Mutations in a minibinder against a Rufibacter response regulator

The starting design was an 81-residue helical minibinder, modelled with its second, third and fourth helices against a response regulator from Rufibacter, or possibly one domain of that protein.

Target sequence: MLMVMEPTKKVLLVDDDGVYLFLLKRLLKKHSSVGEVVSAGDGAEALSMLSVDADLGTLPQVIISDIEMPGMDGITFAKELARLGLVDYCHTQVILNSGKVSYEKLDWSVEIPSIAYLPKPLTKADLLNILA

Starting design: MSRRLRRRVREMRRRIEELREIIRRLSEKYPDSPEARRLARQLDNPDLMEELEKDDPEAIIEFGELLAREVAKVIEAIARQ

The binder covered a hydrophobic stretch of target helix bearing Val19, Tyr20, Phe22, Leu23 and Leu27, bordered by Arg26, Lys30, Lys124 and the loop around Pro121. All structures were computed, and every binding outcome is a prediction from the modelled interface, not a measurement. Each design was compared with the working design, the best so far.

The first design changed binder leucine 39 to phenylalanine and leucine 48 to proline. Leu39 had touched target Val19, while Leu48 lay against Tyr20, Leu23 and Leu27. Predicted affinity fell sharply, and no reliable pose emerged. Proline probably disrupted the third helix, although the bulkier phenylalanine may have contributed.

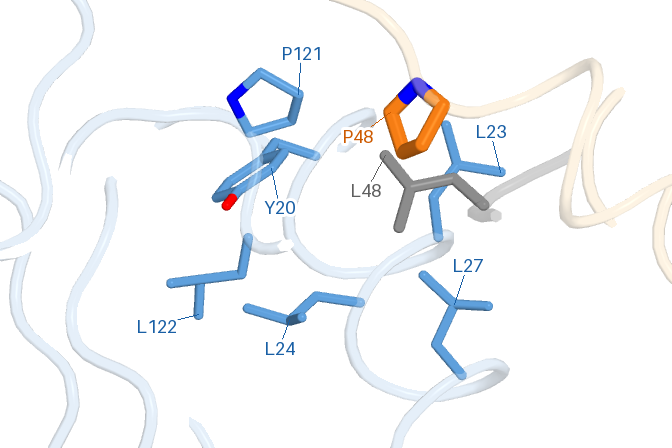
Leucine 48 to proline near Tyr20, Leu23 and Leu27, with the old side chain gray, the new one orange and target residues blue. Here and below, any dashes link polar atoms that lie close in one sampled model; only those that persist from model to model count as bonds in the text.

Binder Arg41 rested on target Pro121. Mutating arginine 41 to lysine was expected to hurt, and left the binder's placement uncertain. Since the charge was preserved, arginine's reach or its flat, hydrogen-bonding tip may have mattered.

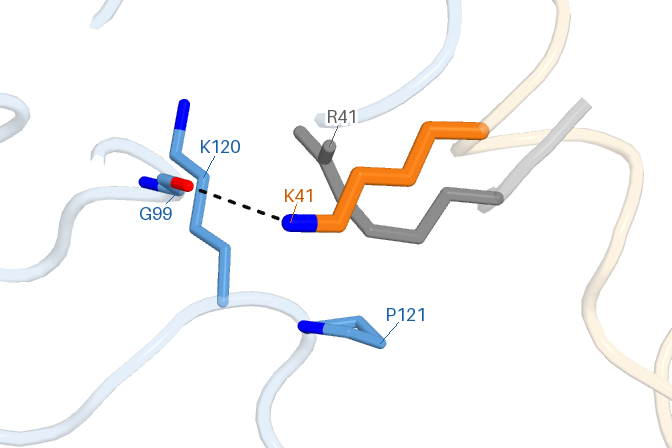
Arginine 41 to lysine near target Gly99, Lys120 and Pro121.

Next came leucine 52 to phenylalanine, at a binder position touching target Leu23. Predicted affinity held level. The ring added contact with target Phe22, but binder Leu48 lost Leu27, perhaps cancelling the gain. Leucine was retained.

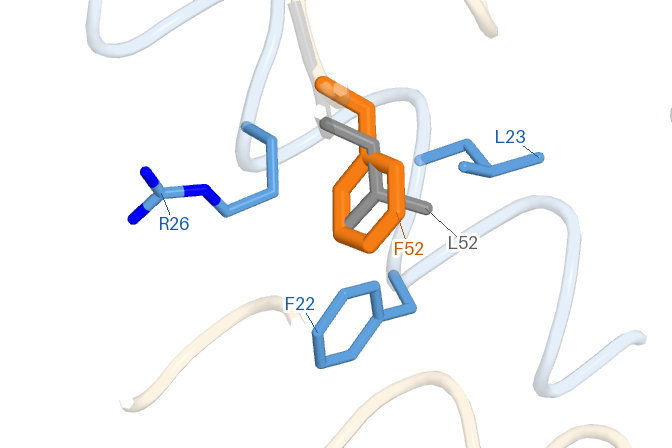
Leucine 52 to phenylalanine beside target Phe22, Leu23 and Arg26.

In the fourth helix, where the binder met target Val19, glutamate 70 was changed to glutamine. The model saw little difference, and the mutation was dropped. Glutamine made the same contact, suggesting that the charge was unimportant.

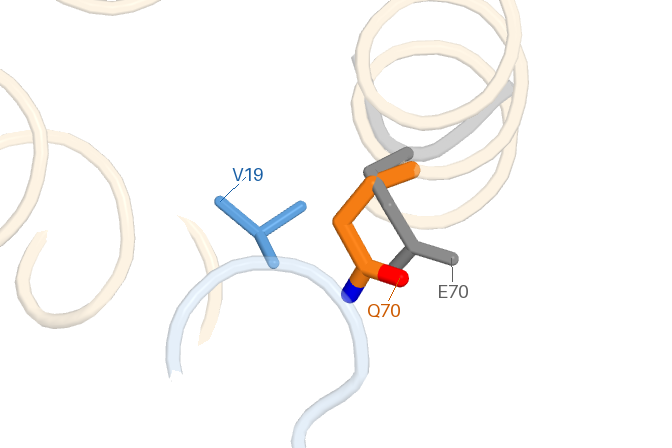
Glutamate 70 to glutamine beside target Val19.

Another design changed binder leucine 52, the neighbour of target Leu23, to methionine. Predicted affinity rose, and this became the working design. Met52 reached target Phe22 and Arg26 as well as Leu23. Binder Glu50 and Glu51 gained salt bridges to Lys30, although Glu51 lost its bridge to Lys124 and Leu27 lost contacts. A flexible chain probably fitted here better than branched leucine or a rigid ring.

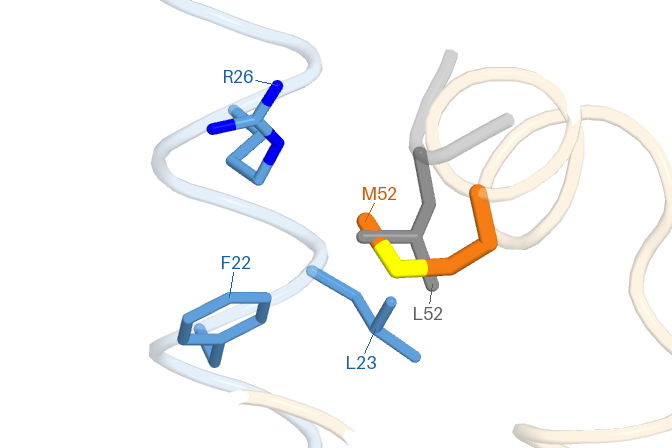
Leucine 52 to methionine beside target Phe22, Leu23 and Arg26.

Binder arginine 8 to glutamate was paired with glutamine 42 to phenylalanine. Arg8 had no lasting target contact, whereas Gln42 hydrogen-bonded to target Asp17 and touched Tyr20. The pair was predicted to be neutral and was not kept. Glu8 stayed clear of the interface, and Phe42 lay against Asp17, Tyr20, Lys120 and Pro121, possibly just offsetting the lost hydrogen bond.

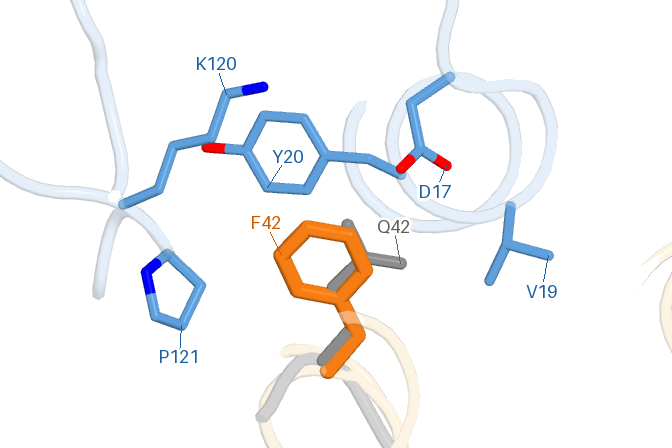
Glutamine 42 to phenylalanine among target Asp17, Tyr20, Lys120 and Pro121.

The third helix then received aspartate 47 to serine and glutamate 50 to leucine. Asp47 had touched target Thr123 and Lys124, hydrogen-bonding to the latter's backbone, and Glu50 had formed salt bridges with Lys30 and Lys124. By the model, binding became far less likely, with no dependable pose. Removing both acids beside these lysines was a plausible cause, but their effects could not be separated.

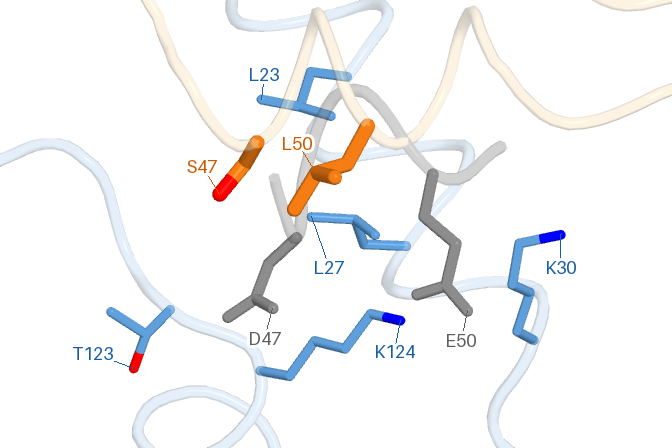
Aspartate 47 to serine and glutamate 50 to leucine near target Lys30, Thr123 and Lys124.

In a binder loop that leaned on target Pro121, asparagine 45 was mutated to glycine. This was expected to hurt badly, and the complex could not be modelled with confidence. In this sequence, losing the side chain may have loosened the loop.

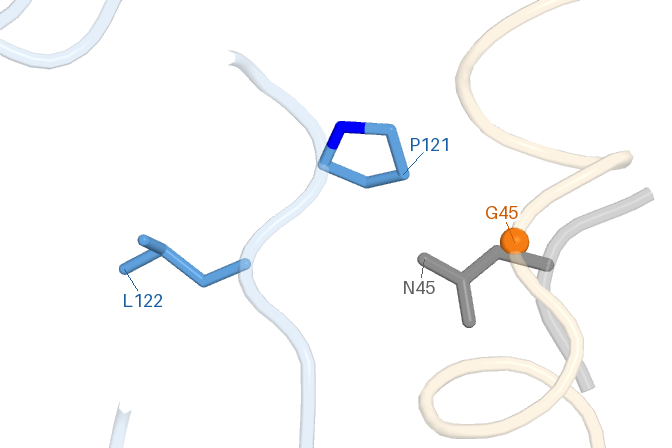
Asparagine 45 to glycine near target Pro121 and Leu122.

The same contact with target Pro121 was altered by changing asparagine 45 to lysine. Predicted affinity dropped steeply, again without a trustworthy pose. A long, positive side chain may have been ill suited to a target loop carrying Lys120 and Lys124.

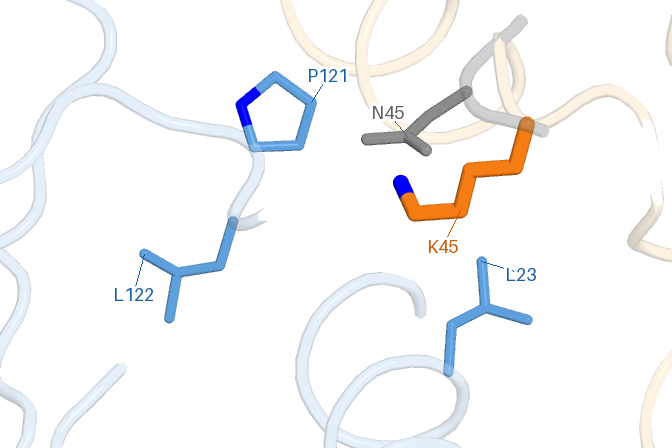
Asparagine 45 to lysine, overlaid on the earlier design's pose near target Leu23, Pro121 and Leu122.

Binder glutamine 42, with its hydrogen bond to target Asp17 and contact with Tyr20, was next changed to isoleucine. The model made binding more likely, so Ile42 joined Met52 in the working design. Isoleucine kept only the Tyr20 contact, while binder Asn45 bonded to the Leu122 backbone and Leu48 reached Leu24. A compact hydrophobic residue perhaps let its neighbours settle closer than glutamine or phenylalanine had.

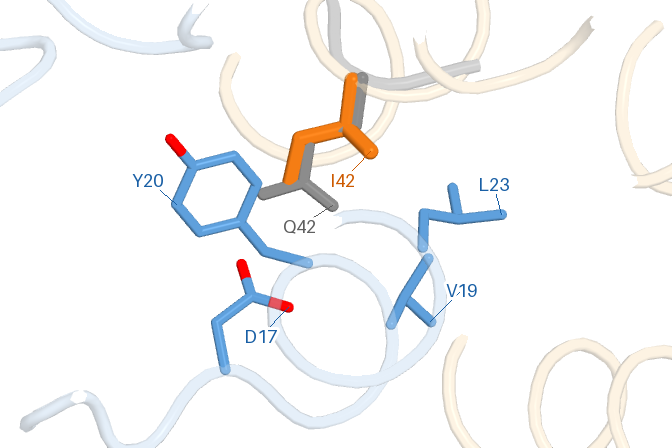
Glutamine 42 to isoleucine near target Asp17, Val19 and Tyr20.

Binder glutamate 50 to serine replaced a residue then salt-bridged to target Lys124. Predicted affinity scarcely moved, and glutamate stayed. Serine only grazed Lys124, and binder Arg41 lost a hydrogen bond to the Lys120 backbone. This tolerance pointed to Ser47 or Leu50 in the earlier double mutant, without distinguishing them.

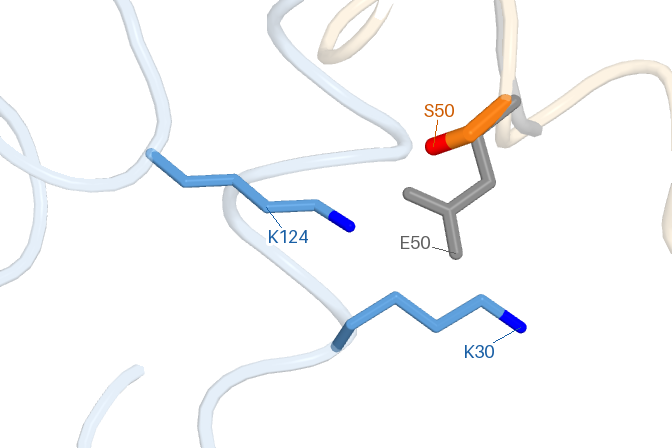
Glutamate 50 to serine near target Lys30 and Lys124.

Asparagine 45 to glycine was then combined with aspartate 56 to glutamate. Binder Asn45 now touched target Pro121 and bonded to the Leu122 backbone, while Asp56 formed a salt bridge with Arg26. The pair was expected to help, and both entered the working design. Neither new residue made much contact, and Glu50 lost its bridge to Lys124, but binder Arg41 reached Gly99, Ile42 reached Lys120, and Leu48 exchanged Leu24 for Leu27. The binder may have reseated itself. Given glycine's earlier result, its effect apparently depended on Ile42, Glu56 or both.

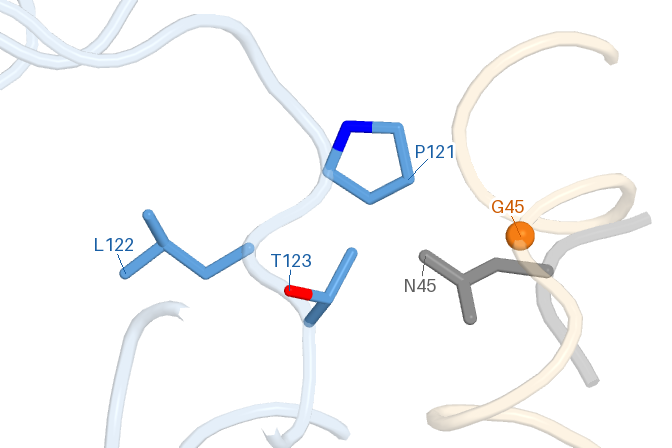
Asparagine 45 to glycine beside target Pro121, Leu122 and Thr123.

Binder arginine 41 to tryptophan came with leucine 66 to tryptophan. Arg41 by then touched target Gly99, formed a salt bridge with Glu104 and bonded to the Lys120 backbone; Leu66 covered Val19 and Phe22. Predicted affinity plunged, and no convincing pose remained. Either the loss of arginine's polar contacts or crowding by the large rings could have been responsible.

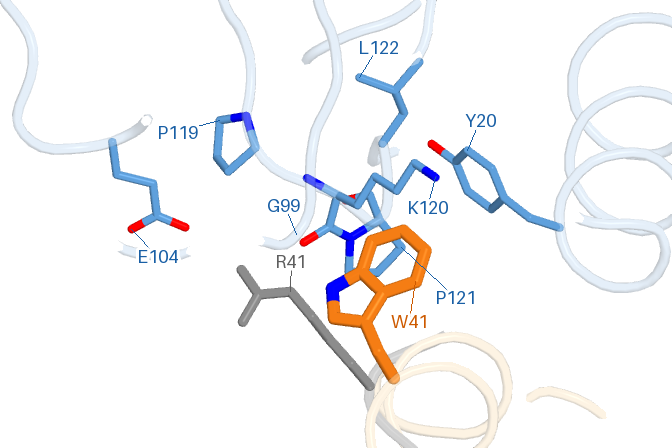
Arginine 41 to tryptophan, overlaid on the earlier design's pose near target Gly99, Glu104 and Lys120.

Binder leucine 48, nestled among target Tyr20, Leu23, Leu27 and Pro121, was mutated to methionine. This made binding less likely, by the model. Methionine kept Leu23 and Leu27 but left Tyr20 and Pro121 for Arg26 and Lys30, and binder Asp47 lost Thr123. Leucine's branched shape seemed to fill this hollow better.

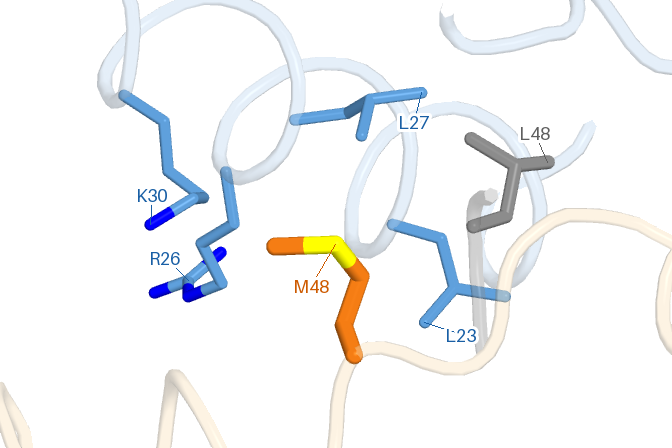
Leucine 48 to methionine, with the old binder overlaid on the new pose beside target Leu23, Arg26, Leu27 and Lys30.

Binder glutamate 51 to histidine was tested with leucine 66 to methionine. Glu51 had touched target Leu27 and formed a salt bridge with Lys124, and Leu66 lay on Val19 and Phe22. Together they lowered predicted affinity. His51 bonded to the Arg26 backbone and touched Leu27 and Lys30, while Met66 added Gly18. Losing Glu51's charge may have outweighed these gains, though Glu50 took over the Lys124 bridge and neither mutation was tested alone.

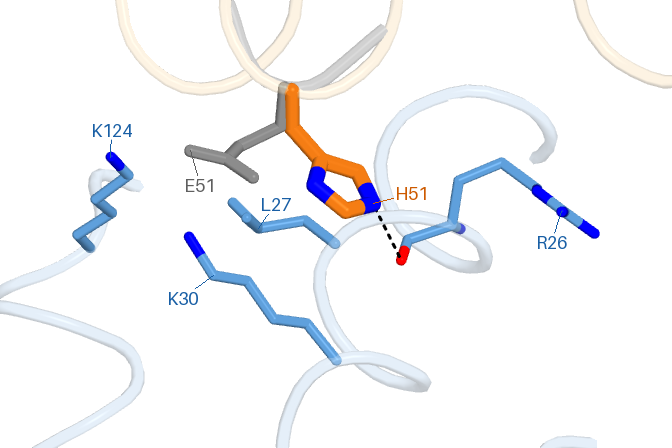
Glutamate 51 to histidine near target Arg26, Leu27, Lys30 and Lys124.

Binder leucine 39, whose partner was target Val19, was changed to alanine. The model expected this to hurt greatly. Alanine made no lasting contact, binder Asp47 lost its hold on Thr123 and the Lys124 backbone, and binder Arg37 and Arg41 approached the like charges of Lys100 and Lys120. Leu39 therefore appeared to position the whole binder.

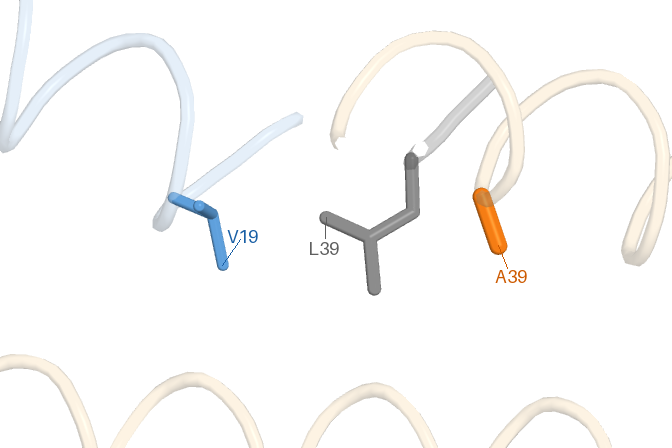
Leucine 39 to alanine beside target Val19.

The best design overall carried glutamine 42 to isoleucine, asparagine 45 to glycine, leucine 52 to methionine and aspartate 56 to glutamate. Its interface was modelled with confidence, and its predicted affinity far exceeded that of the start.

Final design: MSRRLRRRVREMRRRIEELREIIRRLSEKYPDSPEARRLARILDGPDLMEEMEKDEPEAIIEFGELLAREVAKVIEAIARQ

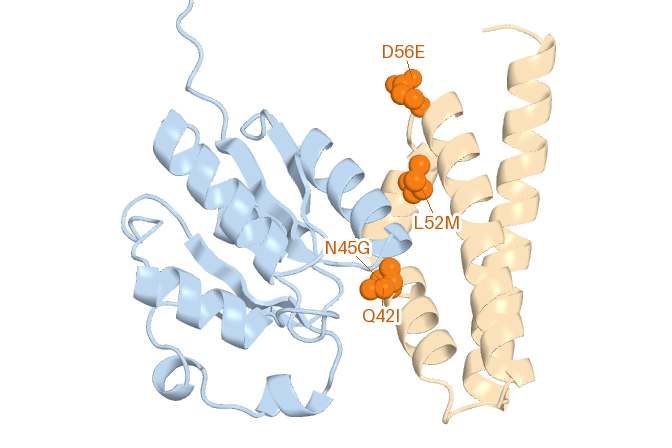
The final complex, with the target pale blue, the binder pale orange and side chains differing from the start as orange spheres.

For this target, the predictions favored well-fitted hydrophobic side chains over the exposed helix: binder Leu39 on Val19, Ile42 on Tyr20, Leu48 between Tyr20, Leu23, Leu27 and Pro121, and flexible Met52 on Phe22 and Leu23. Met49, Phe63 and Leu66 completed that surface. At the rim they favored keeping Arg41 toward target Glu104 and the Lys120 backbone, and acids at 47 and 51 toward Lys124, although the evidence for those acids came from paired mutations. Binder Asp55 paired with Arg26 throughout the comparison of start and finish, and positions 50 and 70 tolerated neutral polar residues.

The predictions argued against shrinking Leu39, replacing Arg41 or Leu48, and placing lysine at 45. Glycine at 45 was favored only alongside Ile42 and Glu56, and aromatic rings brought no predicted gain in any design that introduced them.